The starting design was a 67-residue minibinder that rested one strand and one helix against the copper chaperone PCu(A)C from Hypericibacter, or possibly a single domain of that protein.

Target: MIVRDMLGGFLALFIAVASAGQAHHYKQGPIEIDNPWARATVTAAPNGVAFVSLTNTGSEPDQLTDVASPAADMAQVHDMKVENDVMQMWLVGHVDLPAGGTVALAPNGLHIMLLGLKKPLAVGETFPLTLTFKKAGSITVDVTVEPMGATEPSQGG

Starting binder: MRADSLTVTIRIDADGDLHIRIEETDPDGTRRTRRRRLIGPFSDDDDPIDLSALAMALAFLLRRRAR

Structure prediction before any mutation:
């Protein structure tokens, strides 16, 4: 005989764990910010990389002009290309966001370099990242840390 | 890093060593080029963005020493 709980007479505190694990979606004015993520780092790694998808749903162009995070001494947007077994990477002053367009910061292209990490980025952790848009202003989003070598964010976060 | 421009070029040689060229333009317009070789093993199986992060760490360190 198993005594099942006495739900009828007890105050059942339902902690509704509202999964904040919905798709990581943010909005700053007309700018939609989807699935900010970063790769985990080994303990000694001095830098990290972060990625995000940006959609300008407005009728006017905007620009991503700055990125910053307390997780690092400095954050910068870089672009890169690989041709004939040679990799090039360069600092990007801003990212144009055409009206109605989507720009992906993703592996092997535009990305956010986190310079001088304060601590290693560990799988499952989050850290804040502030994105500054020329017209839409600034918003801070939570970046989800994915395993080393990840090529995309986890679905449903 | 406040350089007016920064370009990093990375190549893996046949021995598996990483060759890094760092090109910067200072605020006064002066161009600087630095080269470094990191002993392998590196290969084309390594993710390019991870190699770029490593190269950028070197560039950042070299700039701090120049101060």
């Amino acid at each position: 005989m198993i005594v099942r709980d006495m739900l009828g007479g007890f105050l059942a505190l339902f902690i509704a764990v509202a999964s904040a694990g919905q798709a990581h979606h943010y909005k700053q004015g007309p700018i939609e910010i989807d699935n900010p993520w970063a790769r985990a780092t080994v303990t000694a790694a001095p830098n990290g990389v972060a990625f995000v998808s940006l959609t300008n749903t407005g009728s006017e162009p905007d620009q991503l002009t700055d990125v910053a995070s307390p997780a690092a001494d400095m954050a910068q947007v870089h672009d890169m290309k690989v041709e004939n077994d040679v990799m090039q990477m360069w600092l990007v002053g801003h990212v144009d966001l055409p009206a109605g367009g989507t720009v992906a910061l993703a592996p092997n292209g535009l990305h956010i370099m986190l310079l001088g990490l304060k601590k290693p980025l560990a799988v499952g952790e989050t850290f804040p990242l502030t994105l500054t848009f020329k017209k839409a202003g600034s918003i801070t989003v939570d970046v989800t840390v994915e395993p080393m070598g990840a090529t995309e964010p986890s679905q449903g976060g | 890093m406040r350089a007016d421009s920064l370009t990093v070029t990375i190549r893996i040689d046949a021995d598996g060593d990483l060759h890094i060229r760092i090109e910067e333009t200072d605020p006064d317009g002066t161009r600087r080029t630095r080269r470094r070789r990191l002993i392998g093993p590196f290969s084309d199986d390594d993710d390019p963005i991870d190699l770029s992060a490593l190269a950028m760490a070197l560039a950042f360190l070299l700039r701090r020493r120049a101060r």

Structures and outcomes alike were computed, with binding judged from models of the complex and nothing measured.

The binder's first strand paired with a target strand, with Leu6, Val8 and Ile10 making backbone hydrogen bonds to the target's Leu91, Met89 and Met87. On the binder's helix, Ile49 sat among the target's Val49, Phe51, Met80 and His111, while Ala53, Met56 and Ala57 lay against its Met113, His78 and Pro46, respectively. Near the start of that helix, Asp47 and Asp50 formed salt bridges with the target's Arg39. Every change below was made in the binder.

Swapping in Leu6→Phe + Asp47→Leu + Ile49→Phe was predicted to leave a much weaker binder. The variant found no dependable position on the target, so its contacts could not be read. Leucine cannot replace aspartate's salt bridge to the target's Arg39, and a rigid ring at 49 may have been too bulky, but neither change was tested alone.

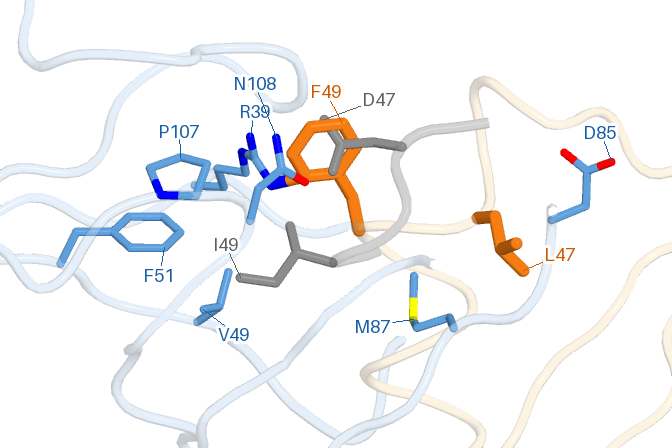
Ile49→Phe and Asp47→Leu near the target's Arg39, Val49 and Phe51, with old side chains in gray, new ones in orange and target residues in blue. Throughout, dashed lines are the polar contacts of just the one model drawn; the description keeps to bonds found in a majority of the models.

Thr7→Tyr + Asp47→Trp + Ala53→Asn was likely to be very detrimental relative to the starting design. Again the model could not place the binder reliably. The charge at 47 was gone, and a polar amide replaced the alanine beside the target's greasy Met113. Either could have been costly.

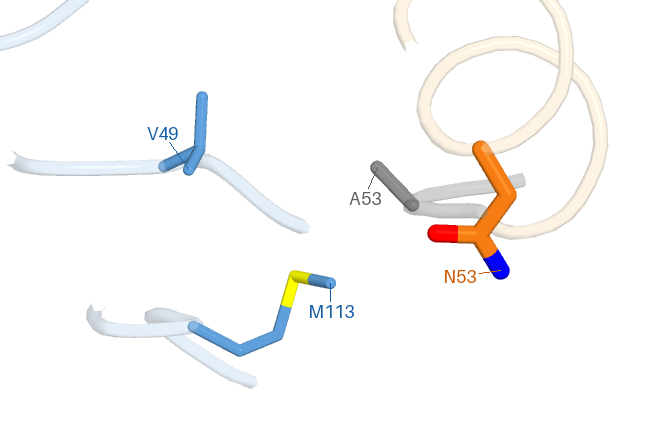
Ala53→Asn with the target's Val49 and Met113.

The predicted binding verdict on Leu6→Ile + Asp47→His + Leu51→His was much worse, with no trustworthy arrangement of the complex. Leu51 had lain against the target's Met87, which histidine may suit less well. The shared loss of Asp47 in these failures pointed to its salt bridge, though other changes always accompanied it.

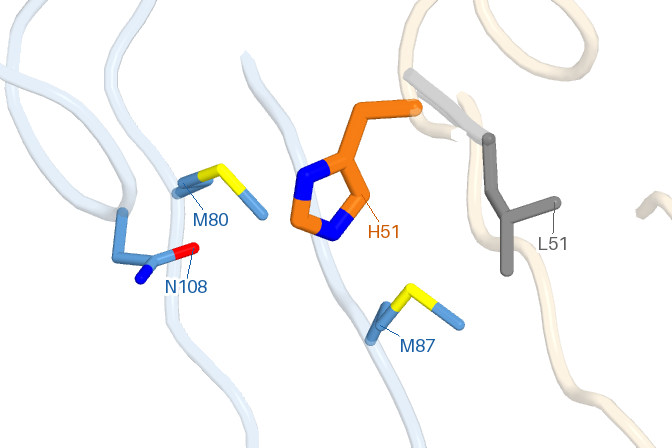
Leu51→His, laid onto the earlier design's pose, with the target's Met80, Met87 and Asn108.

Here Ile49→Met + Ala53→Leu + Ala57→Asn raised predicted binding. Met49 kept isoleucine's neighbours, reached the target's Arg39 and made a backbone hydrogen bond to its Asn108. Leu53 lost alanine's backbone bond to the target's Asn47 but lay against Asn47, Gly48 and Met113. Asn57 stayed beside the target's Pro46 and added a hydrogen bond to Asn47. The longer side chains seemed to fill the interface more fully, and all three were carried forward in the best design so far.

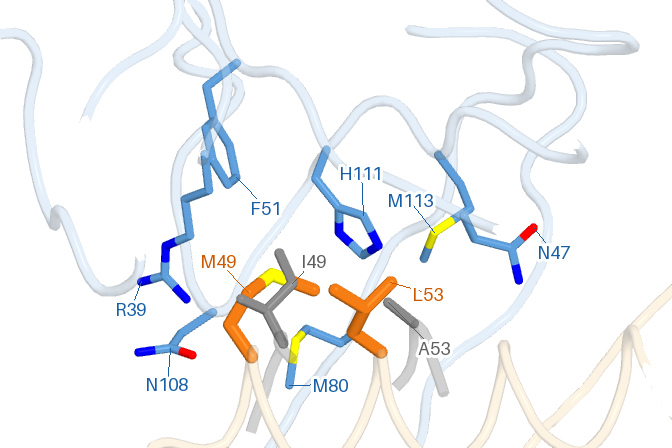
Ile49→Met and Ala53→Leu among the target's Arg39, Asn47, Phe51, His111 and Met113.

Introducing Ile10→Val + Pro48→Leu + Leu53→Phe was expected to weaken binding greatly, and no convincing complex emerged. Pro48 had touched the target's Val82, Met87 and Asn108, and proline often suits the first turn of a helix. Losing it, or crowding the target's Gly48 with a ring at 53, might explain the result.

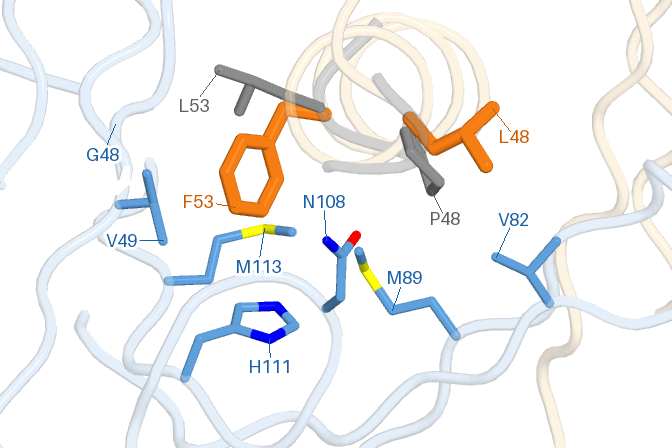
Leu53→Phe and Pro48→Leu near the target's Gly48, Val82, Asn108 and Met113.

Relative to the best design so far, Thr9→Met + Leu53→Ile + Phe60→Ser was likely to be neutral. Met9 added the target's Val86 to its contact with Gln88, and Ile53 shifted from Asn47 and Gly48 toward Val49 while keeping Met113. Ser60 gave up the ring's contacts with the target's Pro46, Leu115 and Gly116 but hydrogen-bonded to Asn47. Gains and losses may have cancelled, and the changes were not kept.

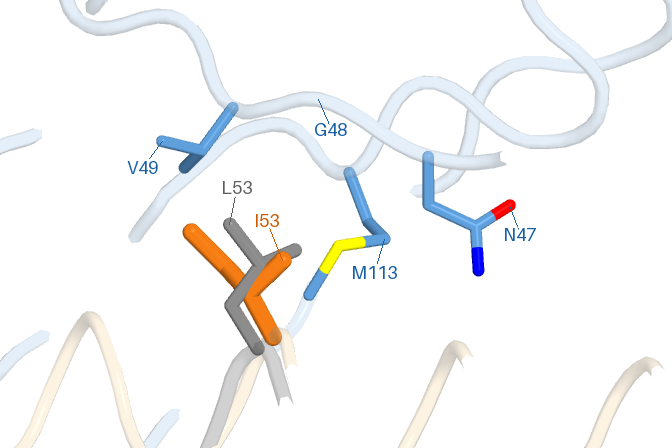
Leu53→Ile with the target's Asn47, Gly48, Val49 and Met113.

For Met49→Glu + Asn57→Ala + Phe60→Arg, modelled binding worsened sharply. Glu49 hydrogen-bonded to the backbone of the target's Asn108 but lost Val49, Met80 and His111, and Ala57 could not bond to Asn47. Arg60 gained a salt bridge with the target's Asp73, which did not rescue the variant. Placing a charge beside the target's Phe51 may have been part of the cost.

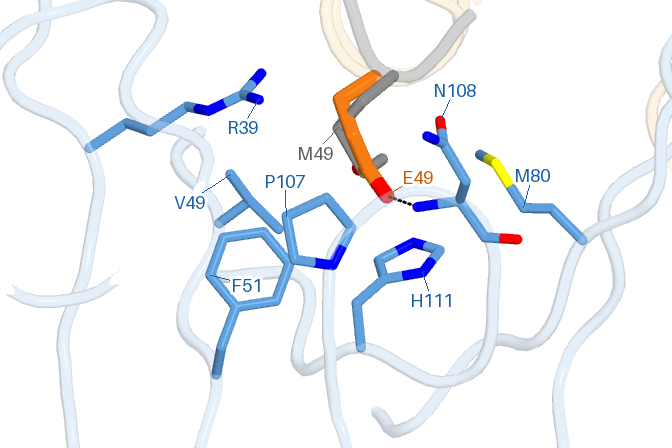
Met49→Glu among the target's Arg39, Phe51, Met80, Pro107 and Asn108.

Met49→Gln + Ser52→Ala increased computed binding. Gln49 left the target's Val49 and Met80 but kept Arg39, Phe51 and His111, touched Pro107 and added a hydrogen bond to the backbone of Asn108. Ala52 lay against the target's Met80 and Met89 as serine had, and Leu53 slipped off Met113. Plausibly, an uncharged amide suited the partly polar pocket while a methyl group suited the methionines. Both changes entered the best design so far.

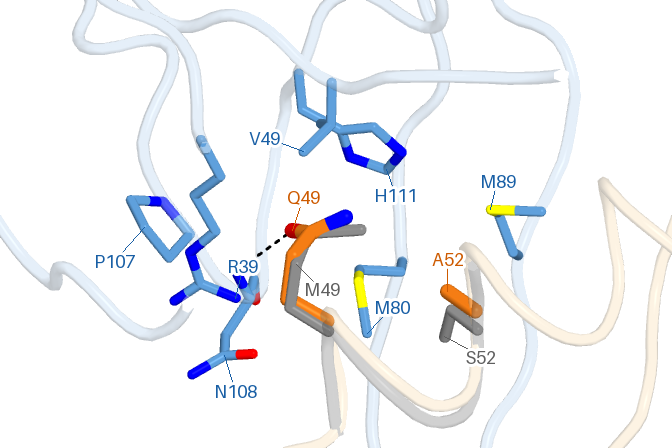
Met49→Gln and Ser52→Ala with the target's Met80, Met89, Pro107, Asn108 and His111.

With Ile10→Ala + Asn57→Ser + Leu61→Arg swapped in, the binder was predicted to be about equally good. Ala10 preserved both the backbone pairing and the contact with the target's Met87, suggesting that a large side chain was unnecessary there. Ser57 still bonded to the target's Asn47, though it lost Pro46 and the bond to Asn47's backbone. Position 61 had no lasting target contact with either residue. The variant was set aside.

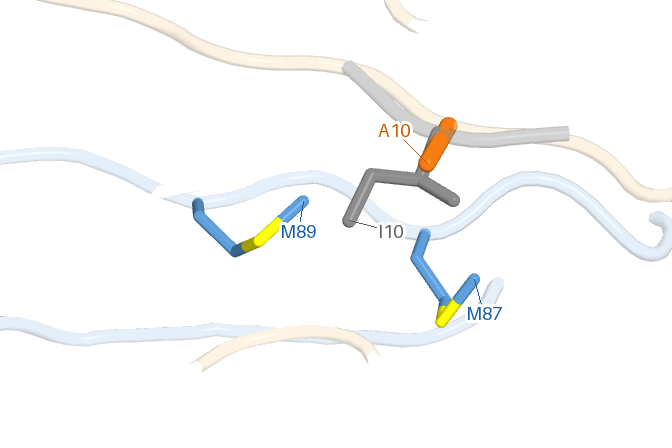
Ile10→Ala beside the target's Met87 and Met89.

Asp47→Leu + Gln49→Tyr + Leu53→Asp was likely to harm binding severely, and the model settled on no reliable placement. The variant removed a salt bridge to the target's Arg39, put a large ring where glutamine had fitted, and introduced a charge where leucine had covered the target's Asn47 and Gly48. Their separate costs could not be told apart.

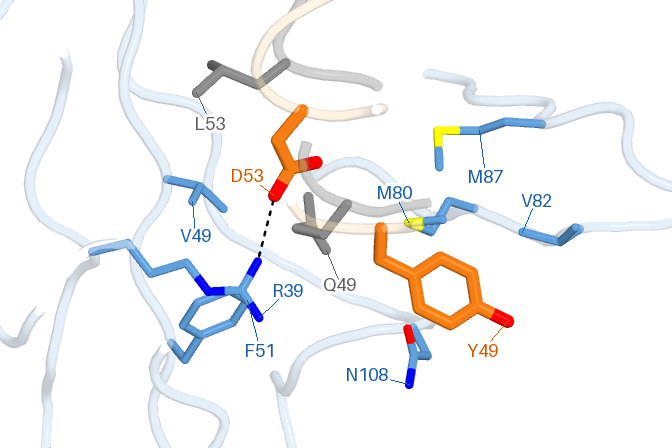
Gln49→Tyr and Leu53→Asp near the target's Arg39, Val49, Phe51 and Met80.

The computed verdict on Asp4→Glu + Ile10→Ala + Phe60→Tyr was improved binding. Glu4 only grazed the target's Leu91, as aspartate had, Ala10 held on to Met87, and Tyr60 covered Pro46 and Gly116 just as phenylalanine did. Elsewhere, the binder's Asp47 gained a hydrogen bond to the target's Asn108. The nearly unchanged contacts left the gain largely unexplained, but all three changes joined the best design so far.

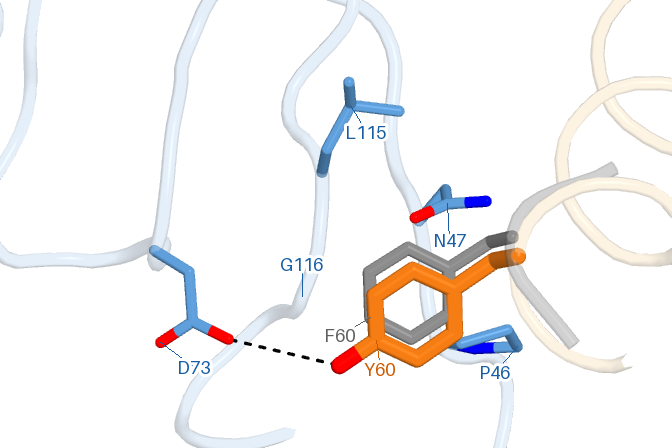
Phe60→Tyr with the target's Pro46, Asn47, Leu115 and Gly116.

Gln49→Glu + Tyr60→Trp lowered predicted binding steeply. Glu49 kept glutamine's hydrogen bonds but lost the target's Pro107, while Trp60 added Leu115. The binder's Asp47 lost its bond to the target's Asn108, and Asn57 its bond to the backbone of the target's Asn47. Glutamate at 49 had now appeared in two poor variants, perhaps because it is costly to bury a charge so near the binder's Asp47 and Asp50. Tryptophan's bulk could also have contributed.

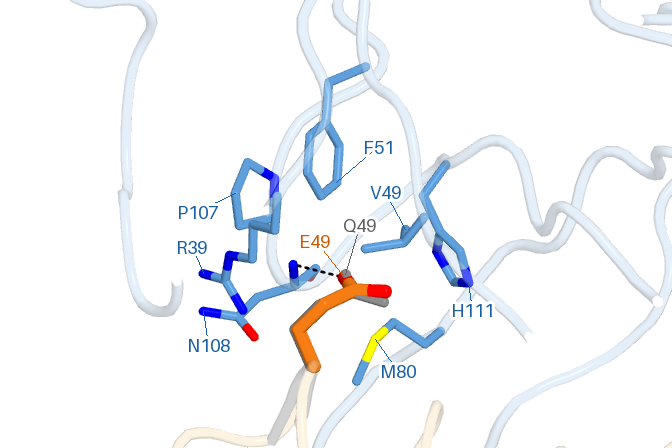
Gln49→Glu among the target's Arg39, Phe51, Pro107, Asn108 and His111.

Substituting Val8→Glu + Arg11→His was expected to give a far weaker binder. The contacts did not show why: Glu8 still paired with and touched the target's Met89, and His11 lay against Val86 as arginine had. One possibility is that glutamate, charged and less inclined than valine to form a strand, sat poorly against methionine.

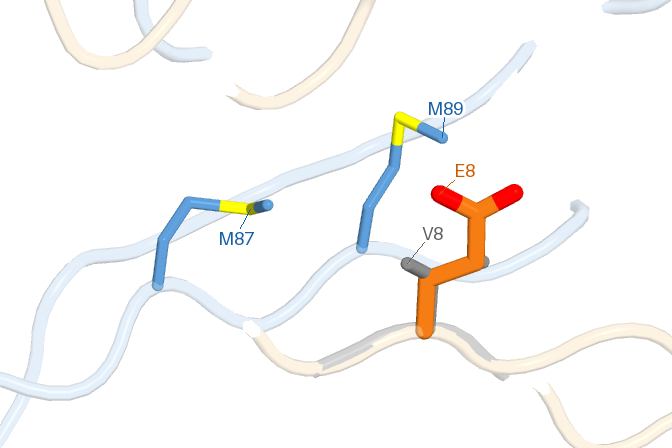
Val8→Glu beside the target's Met87 and Met89.

Thr7→Ile + Asp47→Glu + Leu61→Arg was likely to be neutral for binding and was not adopted. Glu47 kept the salt bridge to the target's Arg39 and the hydrogen bond to Asn108, and also leaned against Asn108, although the binder's Gln49 lost touch with Arg39. Ile7 and Arg61 only brushed the target. Unlike the earlier replacements at 47, glutamate preserved the negative charge, which probably explains its tolerance.

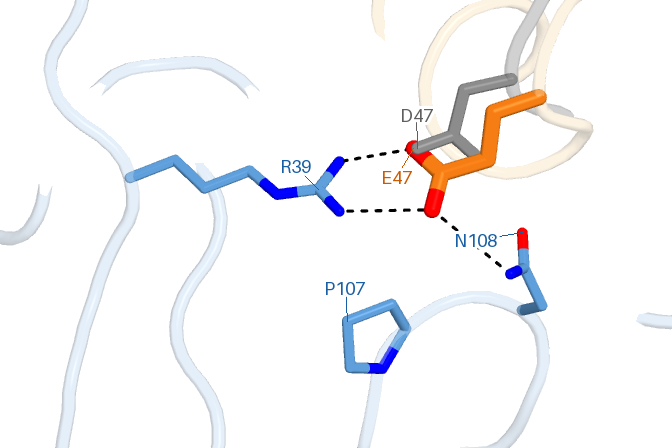
Asp47→Glu with the target's Arg39, Pro107 and Asn108.

For Ala3→Asn + Leu51→Tyr + Met56→Arg, the predicted verdict was much poorer binding. Asn3 had no consistent target contact, and Tyr51, like leucine, hardly met the target's Met87. Arg56 kept methionine's contacts with the target's His78, Met89 and Met113 and added Leu115, while Gln49 lost its hydrogen bond to His111. A positive charge in that largely nonpolar patch was a plausible cause, though it was not isolated.

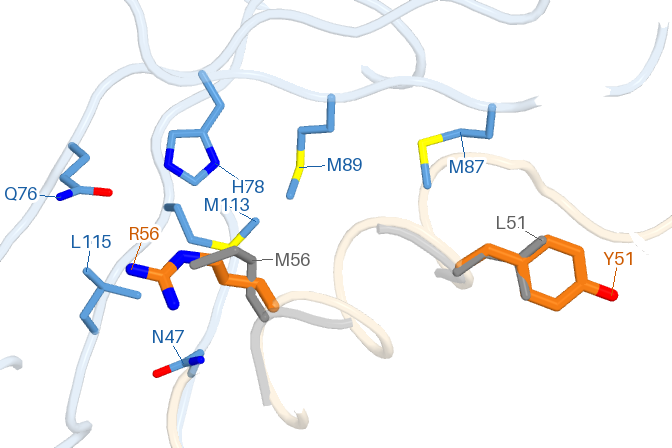
Met56→Arg and Leu51→Tyr near the target's His78, Met87, Met89, Met113 and Leu115.

Here Thr7→Ile + Asp47→Glu + Arg63→Met kept modelled binding steady. Glu47 again held the target's Arg39 and Asn108, Ile7 now met Gln88, and position 63 remained out of regular contact. The binder's Leu53 and Met56 gained the target's Met113 and Leu115, respectively, but Gln49 and Asn57 each lost a hydrogen bond. The exchange seemed roughly even, and the best design so far stood.

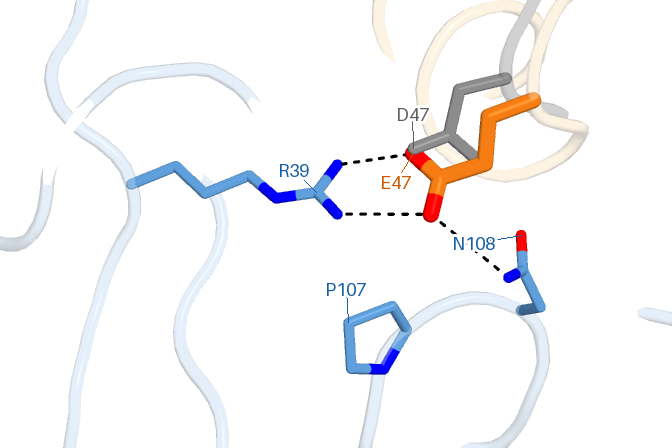
Asp47→Glu beside the target's Arg39, Pro107 and Asn108.

Swapping in Leu6→Phe + Gln49→Leu + Asn57→His was predicted to leave a much weaker binder. Phe6 gained contacts with the target's His78, Trp90 and Leu91. Leu49 returned to the neighbours of the original isoleucine and lost the hydrogen bonds to the target's Asn108 and His111, while His57 kept Pro46 but no longer bonded to Asn47. The added nonpolar contact apparently could not make up for the lost polar ones.

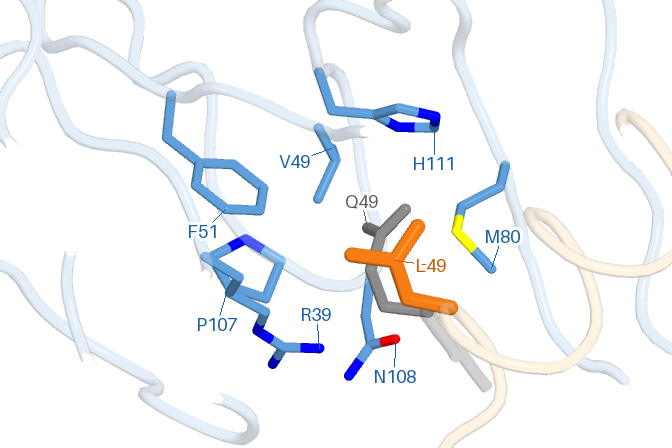
Gln49→Leu among the target's Val49, Phe51, Met80, Asn108 and His111.

The best design overall differed from the start by Asp4→Glu + Ile10→Ala + Ile49→Gln + Ser52→Ala + Ala53→Leu + Ala57→Asn + Phe60→Tyr. It was predicted to bind far better, with a confidently modelled interface.

Final binder: MRAESLTVTARIDADGDLHIRIEETDPDGTRRTRRRRLIGPFSDDDDPQDLALLAMNLAYLLRRRAR

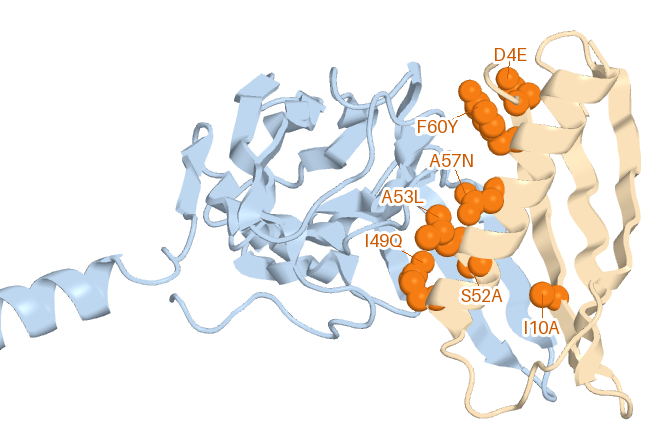
The whole final complex, with the target in pale blue, the binder in pale orange and side chains that differ from the start as orange spheres.

Because changes always came in groups, the preferences at single positions remain inferences. The predictions favored a binder strand paired through positions 6, 8 and 10 with the target's Leu91, Met89 and Met87, with nonpolar valine at 8 and alanine sufficient at 10. They favored aspartate or glutamate at 47, joining Asp50 against the target's Arg39, followed by proline at 48. At 49 they favored a long, flexible, uncharged side chain, with glutamine in the best design hydrogen-bonding to the target's Asn108 and His111.

Further along the helix, the models favored alanine at 52 and methionine at 56 against the target's methionine-rich surface, and leucine or isoleucine at 53. Position 57 did well with a small hydrogen-bonding residue, asparagine or serine, for the target's Asn47. Tyrosine or phenylalanine at 60 covered the target's Pro46 and Gly116, although serine was tolerated in one combination.

The predictions argued against removing the acid at 47, placing rings or glutamate at 49, and putting charges at 8, 53 or 56. Extra contact alone was no assurance of better predicted binding: the favored designs set nonpolar side chains against the target's methionines and supplied polar partners for its Arg39, Asn47 and Asn108.